# Designing a minibinder for a Pseudomonas chemotaxis protein

The target is a chemotaxis protein from Pseudomonas, or possibly one domain of it.

Target sequence: MKDATSAPLSTKTEEGVKVTFSGAALLAISDTKKSNSDIEESGLPDDVQQVLKMIREIKKQIAEKQAELAAVMADKTLSPEQARVKVNNLQSALAALNASLVTAQGSLSKAMKGLSGDDAMKAASLAMA

Starting binder: MSSDDGSSKASAIILIFLLQYFQNLFRLLKQYKQVKRIGGSEEQKRIRRQLRKQARAVARFLSDFSDDNSRDVRFFKFIVRILLRKIS

Backbone model:
């Protein structure tokens, strides 16, 4: 009645597992977890932790877009028009990310005024990482 | 007789946040120099707007911690003012 037809011509290996082992996906998952475990173990308030995680994600995306921008500028196979379109799209994405970063840094600065000196130094140190 | 205790505790926190704001500012300056070499005028306008927003955020942050005796704060205000003038 249910799920009766999935045995006939199955290949041996599971397709979902293969996607999980994708090198790009594994690297992204590893970087995200490694970056945030120190924040989660910090003992800081939840809203401070959320802002710190947001700042790290924004900085990561900015770095990725800047790497794409450098690749476009070095790619000799692109026509001038193709390069200009890619640069324009990357600059627009970077503008949005930069605005978000400014907002998030302002939120962190305000949240730190309510922290003890030890917690404020810890939060600032985590934001620099 | 003046210039008391509170300013030295706040200065370390201010310096750490200034480093973050200036990291962003220098990153945008590097990006602006790259775009300027390519000659895209609309991309240059967008980055100048971003630079102005970031410089204003730095200035606003420094105003929240206005410590008139701090040389470091005055130096960073001066750097921000020069930058805003160059991108106007």

Every structure and outcome here is inferred by computation, not measured.

## Along the binder's first helix

The starting binder has no reliably modelled placement, so its Arg27 and Gln31 have no known partners. Is Arg27→His + Gln31→Leu an upgrade or a downgrade? A predicted downgrade. The placement stays uncertain, so contacts cannot say why.

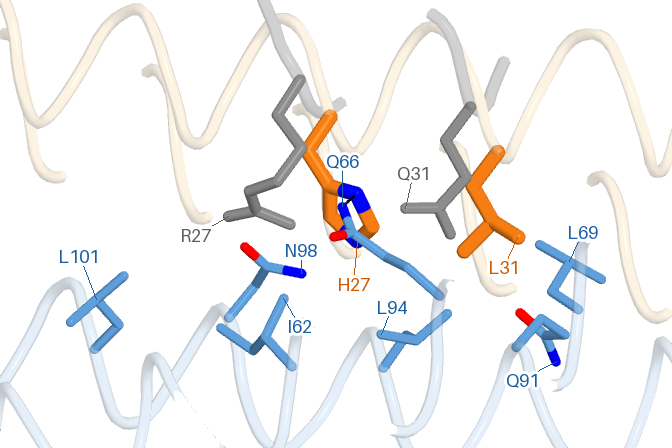
Gln31→Leu and Arg27→His near target Gln66, Gln91 and Asn98, with old side chains gray, new ones orange and target residues blue. The close-ups each come from a single predicted structure, whose polar contacts are dashed; the text counts only contacts that most of the models share.

Binder Ile13 likewise has no known partner. Is Ile13→Ala a gain, a loss or neutral? A predicted gain, and this becomes the best design so far. The binder now settles into place with Ala13 against target Ala120 and Met121, perhaps because a small side chain lets the helices approach closely.

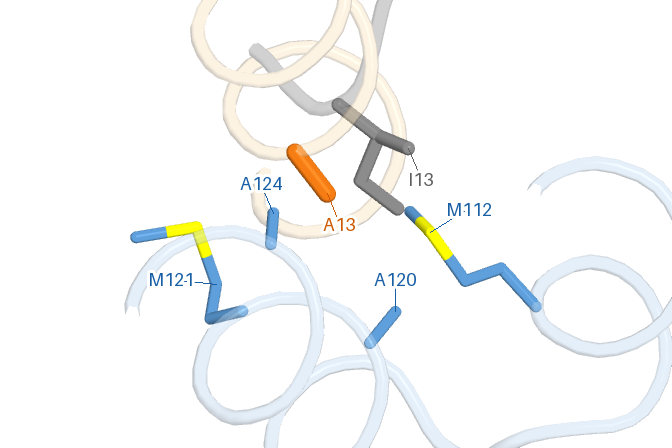
Ile13→Ala beside target Ala120 and Met121.

Binder Tyr21 rests on target Gln105, and Ile38 on target Met73. Should we expect Tyr21→Ala + Ile38→Ala to improve binding? No, expect a steep decline. The placement becomes uncertain again. Lost packing is a plausible cause, though we cannot divide the blame.

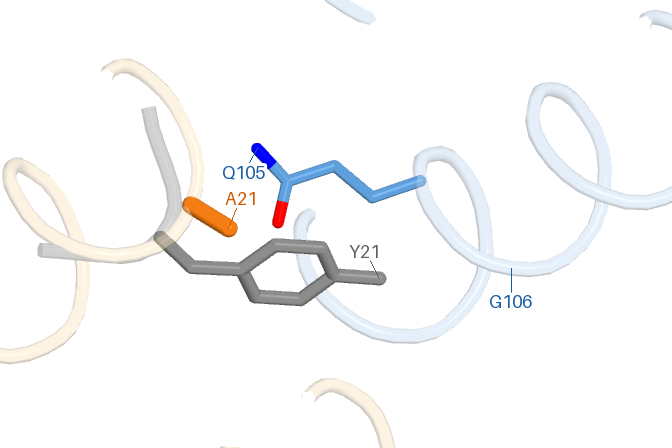
Tyr21→Ala beside target Gln105 and Gly106.

## Toward the second helix

Binder Asn24 grazes target Leu101, while Glu43 meets target Asn88 and Gln91. Is Asn24→Met + Glu43→Tyr expected to enhance affinity or reduce it? To reduce it. With no dependable placement for this variant, the cause is unclear.

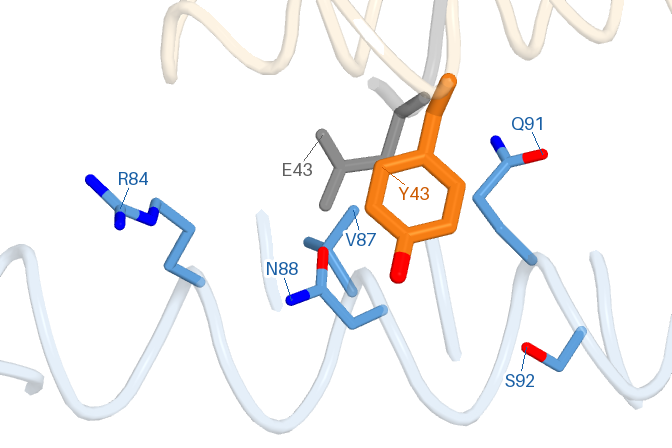
Glu43→Tyr near target Arg84, Asn88 and Gln91.

Binder Gln50 lies against target Ala95. Does Gln50→Ala move binding up or down? Down, by prediction, and the binder loses its defined position. At this stage the interface may be too fragile to spare even a modest contact.

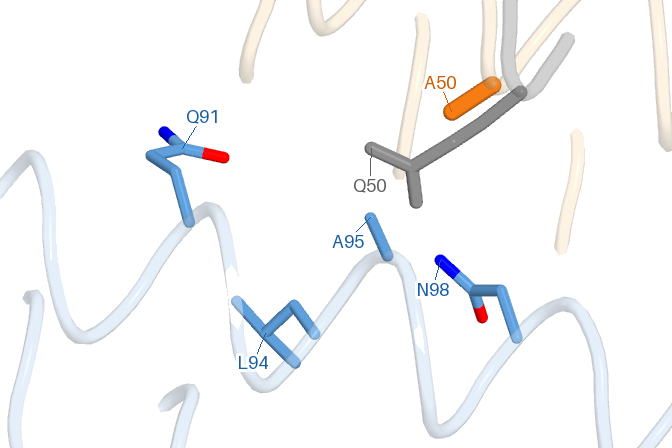
Gln50→Ala near target Ala95.

## The first helix and its loop

Binder Phe17 touches target Leu108, Ser109 and Met112. Gln20 hydrogen-bonds to target Lys59 and the Ala127 backbone, and Gly39 has no lasting partner. How would you call Phe17→Ile + Gln20→Glu + Gly39→Leu: gain, loss or neutral? A large predicted gain, and all three carry forward. Ile17 meets target Gln105 and Met112, Glu20 forms a salt bridge with Lys59, and Leu39 covers Val87. Charge pairing and added hydrophobic packing could both help, but no mutation can claim the credit alone.

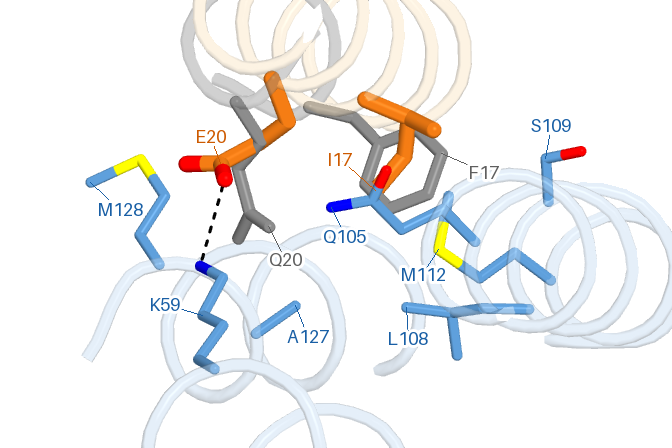
Phe17→Ile and Gln20→Glu among target Lys59, Gln105, Met112 and Met128.

Binder Ala10 brushes target Gly117 and Ala120. Ile16 packs against target Met121, Ala124 and Met128, and Ile38 against Met73, Ala83, Arg84 and Val87. Would Ala10→Thr + Ile16→Asp + Ile38→Tyr improve the binder? No, expect a decline. Asp16 keeps only Met128, and Tyr38 only Ala83 and Val87. A carboxylate probably suits that greasy, methionine-lined surface poorly.

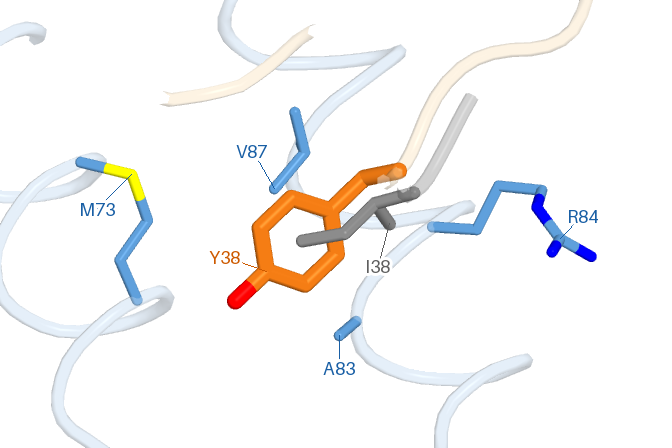
Ile38→Tyr beside target Met73, Ala83, Arg84 and Val87.

Binder Arg27 touches target Ile62 and Gln66 and hydrogen-bonds to Asn98. Glu43 meets target Asn88, and Ile38 sits as before. Should Arg27→Asn + Ile38→Tyr + Glu43→Gln strengthen or weaken affinity? It is expected to weaken it sharply. Asn27 loses touch with the target, Gln43 makes only glancing contact, and Tyr38 again misses Arg84. The ring may fit less well than isoleucine, though it is not tested alone.

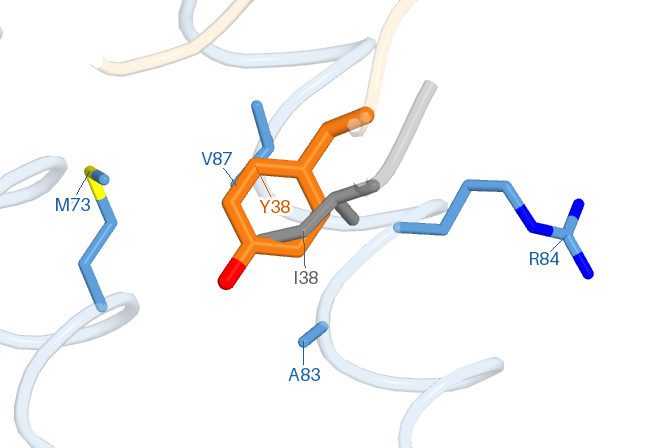
Ile38→Tyr against target Met73, Ala83 and Val87.

Binder Tyr21 now hydrogen-bonds to the backbone of target Val102 and Gly106, while Lys33 has no steady partner. Is Tyr21→Ala + Lys33→Ala an upgrade or a downgrade? A predicted upgrade, and both are kept. Ala21 only skims target Gln105 and Ala33 stays clear, but binder Ile17 gains target Leu108 and Ala124. Removing the ring may let the helix settle, and alanine itself favors helices. The earlier decline with Ala21 may therefore reflect its partner mutation, Ile38→Ala, or that design's weaker interface.

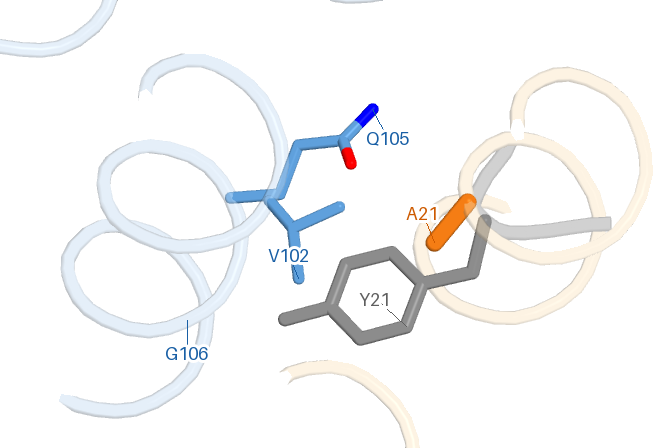
Tyr21→Ala beside target Val102, Gln105 and Gly106.

## Across both helices

Binder Ala13 faces target Ala120 and Met121, and Ala57 faces Val102. Asp64 pairs with target Lys110 and makes a backbone hydrogen bond with Lys113. Gain, loss or neutral for Ala13→Lys + Ala57→Thr + Asp64→Tyr? A predicted loss. Lys13 and Thr57 keep their neighbors, but Tyr64 gives up both polar links, and binder Lys9 loses its salt bridge to target Asp118. Crowding at position 13 or the lost charge pairs could be responsible.

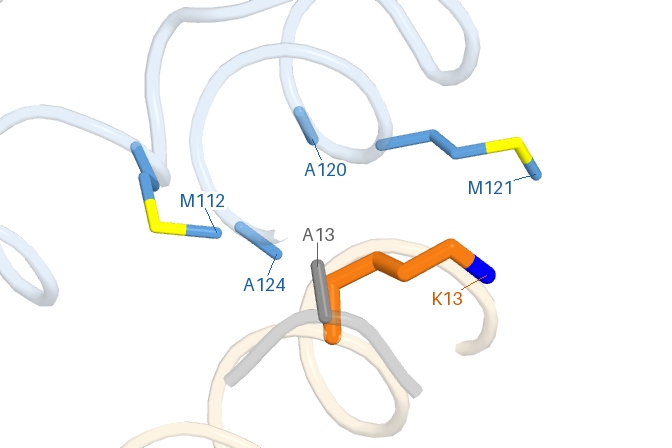
Ala13→Lys beside target Ala120 and Met121.

Binder Glu20 pairs with target Lys59, hydrogen-bonds to Gln105 and touches Met128, while Asp64 still pairs with Lys110. With Glu20→Phe + Asp64→Glu, should we expect improvement? No, a decline is predicted. Glu64 preserves its salt bridge but not the bond to target Lys113. Phe20 lies against Lys59 and Gln105 and leaves Met128, so a rigid ring may fit this partly polar site badly.

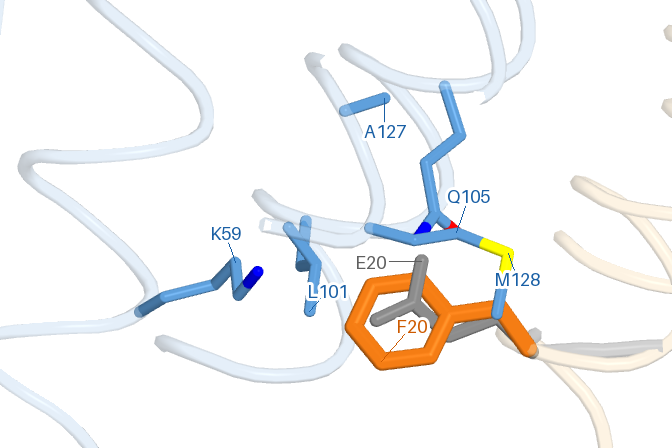
Glu20→Phe among target Lys59, Gln105 and Met128.

Alongside that same Glu20, consider binder Val58, on target Val102, and Phe61, across target Gln105, Gly106 and Ser109. Is Glu20→Met + Val58→Met + Phe61→Ser likely to raise or lower affinity? It is expected to do neither, so the best design so far stands. Met20 packs against target Gln105, Ala127 and Met128, Met58 keeps Val102, and Ser61 makes little contact. Flexible packing may make up for the lost salt bridge.

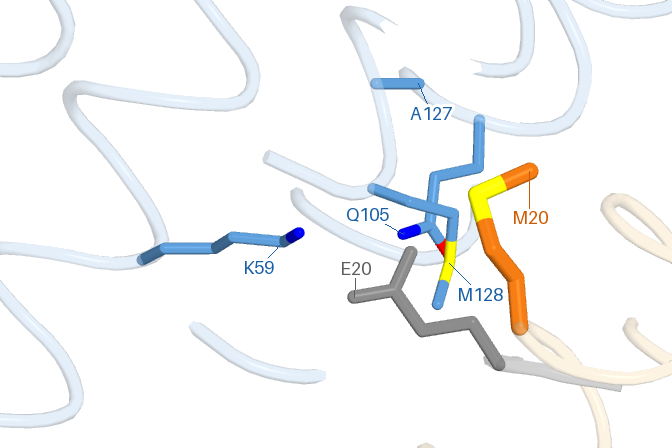
Glu20→Met among target Lys59, Gln105, Ala127 and Met128.

Binder Arg27 by now only grazes target Gln66, and Phe61 still spans Gln105, Gly106 and Ser109. Is Arg27→Ala + Phe61→Met a step up or down? A sideways move in the prediction, and it is not kept. Ala27 has no steady contact and Met61 retains only target Gly106. New hydrogen bonds from binder Gln54 to target Asn98 and the Ala95 backbone may compensate.

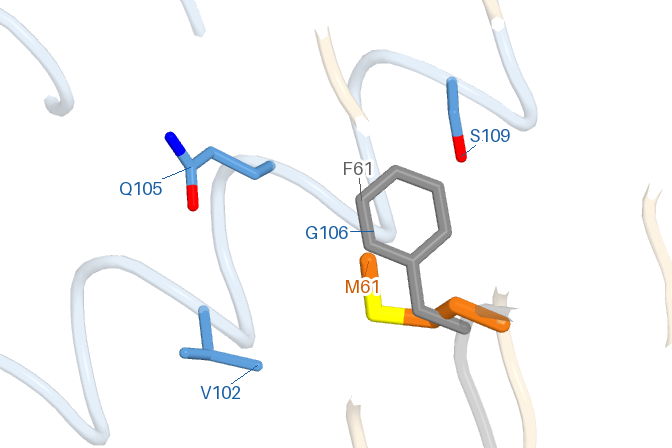
Phe61→Met near target Gln105, Gly106 and Ser109.

Binder Ile17 nestles among target Gln105, Leu108, Met112 and Ala124. Ile47 touches target Gln91, and Gln54 touches Asn98 and Val102. Does Ile17→Tyr + Ile47→Val + Gln54→Glu bring a gain, a loss or no change? A large predicted loss. Tyr17 hydrogen-bonds to the target's Gln105 backbone but loses Met112 and Ala124. Val47 hardly reaches Gln91, and Glu54 bonds to Asn98 but leaves Val102. The new hydrogen bonds apparently do not repay the lost packing.

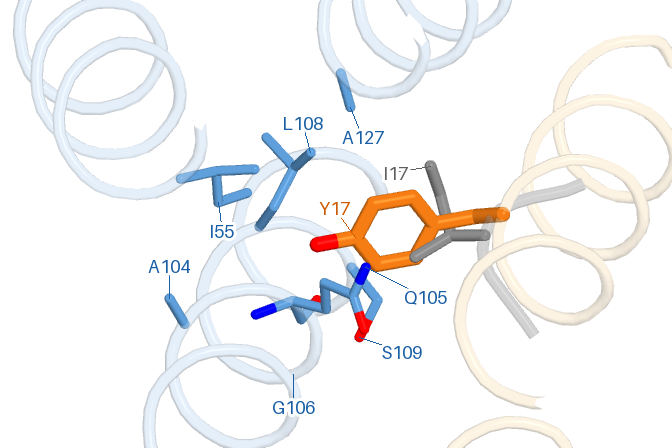
Ile17→Tyr near target Gln105, Leu108 and Ser109.

Binder Leu25 makes no lasting contact, and Val35 touches target Met73 and Val87. Should Leu25→Ala + Val35→Thr improve the binder? Yes, improvement is expected, and both carry forward. Ala25 stays off the target, while Thr35 packs against target Leu69 and Met73 and hydrogen-bonds to Gln91. Threonine offers valine's shape plus a hydroxyl, which plausibly suits this mixed site, though Ala25 may contribute too.

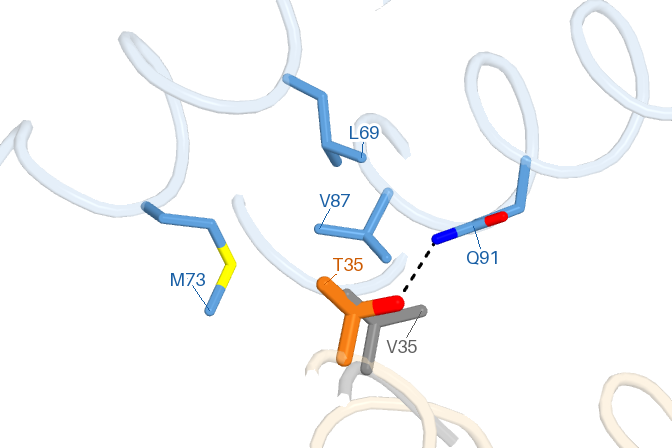
Val35→Thr among target Leu69, Met73, Val87 and Gln91.

## Around the target's Lys110 and Asp118

Binder Lys9 touches target Gly117 and Met121 and pairs with Asp118. Phe65 lies on target Ser109, Lys110 and Lys113. Is Lys9→Arg + Phe65→Tyr expected to enhance or reduce affinity? Neither, and it is set aside. Arg9 loses Met121 but keeps the salt bridge, suggesting that either positive side chain serves. Tyr65 has no steady contact.

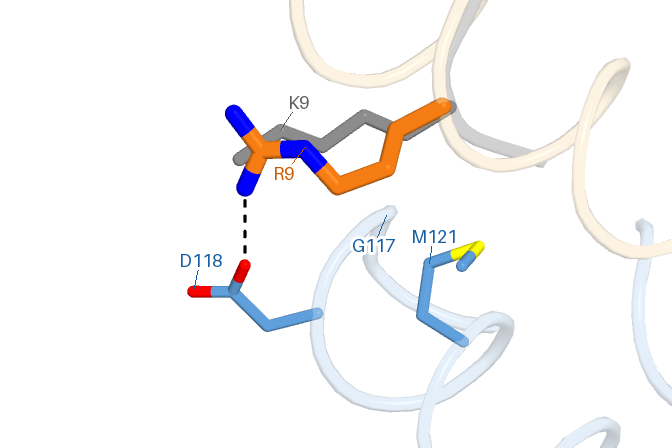
Lys9→Arg beside target Gly117, Asp118 and Met121.

Binder Gln50 now hydrogen-bonds to the backbone of target Ser92 and touches Ala95, with Phe65 placed as before. Upgrade or downgrade for Gln50→Ala + Phe65→Tyr? The prediction is level, so neither mutation is kept. Ala50 only brushes target Ala95, and Tyr65 again disengages. This more developed interface can apparently spare a glutamine that the early one needed.

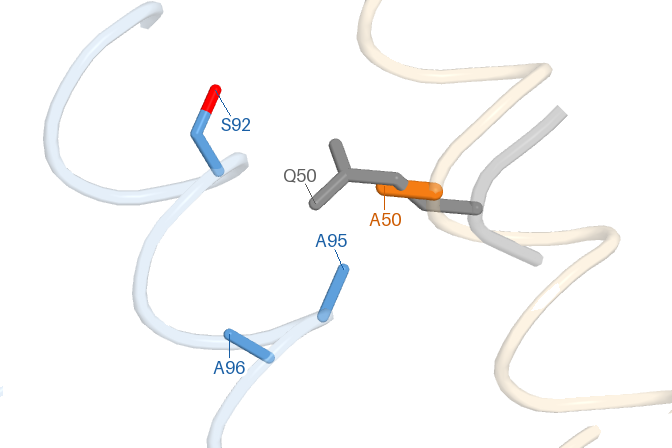
Gln50→Ala near target Ser92, Ala95 and Ala96.

What about Phe65→Tyr alone, at that site on target Ser109, Lys110 and Lys113: gain, loss or neutral? Neutral by prediction, so phenylalanine stays. Tyr65 loses those contacts, while binder Asp64 gains a salt bridge to target Lys110. The ring's packing seems dispensable, or is offset by that pairing.

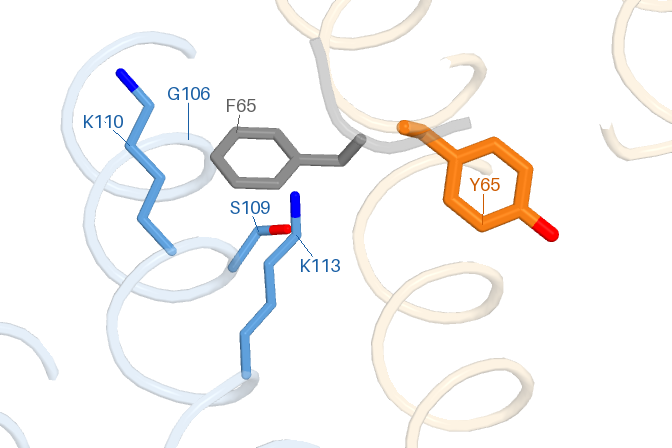
Phe65→Tyr near target Ser109, Lys110 and Lys113.

## What this target wants

The best design overall carries Ile13→Ala + Phe17→Ile + Gln20→Glu + Tyr21→Ala + Leu25→Ala + Lys33→Ala + Val35→Thr + Gly39→Leu. It is predicted to bind far better than the start, with a confidently modelled interface.

Final binder: MSSDDGSSKASAAILIILLEAFQNAFRLLKQYAQTKRILGSEEQKRIRRQLRKQARAVARFLSDFSDDNSRDVRFFKFIVRILLRKIS

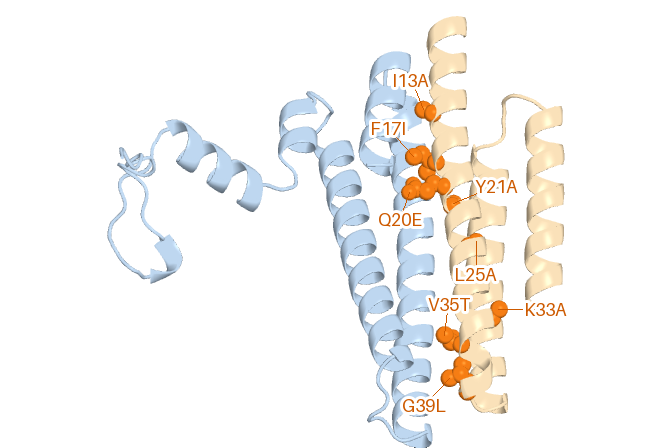
The final complex, with the target pale blue, the binder pale orange and side chains that differ from the start as orange spheres.

The predictions favor a closely fitting first helix. That means a small Ala13 against target Ala120 and Met121, with aliphatic Ile16 and Ile17 on the surface formed by target Leu108, Met112, Met121, Ala124 and Met128. Farther along, binder Ile38 and Leu39 cover the patch around target Met73 and Val87.

Polar side chains are favored where they have partners: a positive residue at binder position 9 for target Asp118, Thr35 for target Gln91, and Glu20 for target Lys59, although methionine appears tolerable there. The second helix adds Glu43 against target Arg84, Ile47 against Gln91 and Gln54 against Asn98. Binder positions 50, 61 and 65 look forgiving once the interface is established, and alanine serves at 21, 25 and 33.

The predictions argue against bulk at binder position 13, a negative charge at 16, aromatic rings at 17, 20 and 38, and trimming Ile38 to alanine. Most of these mutations were tested only in combination, so the firmest single lesson is the preference for alanine over isoleucine at position 13.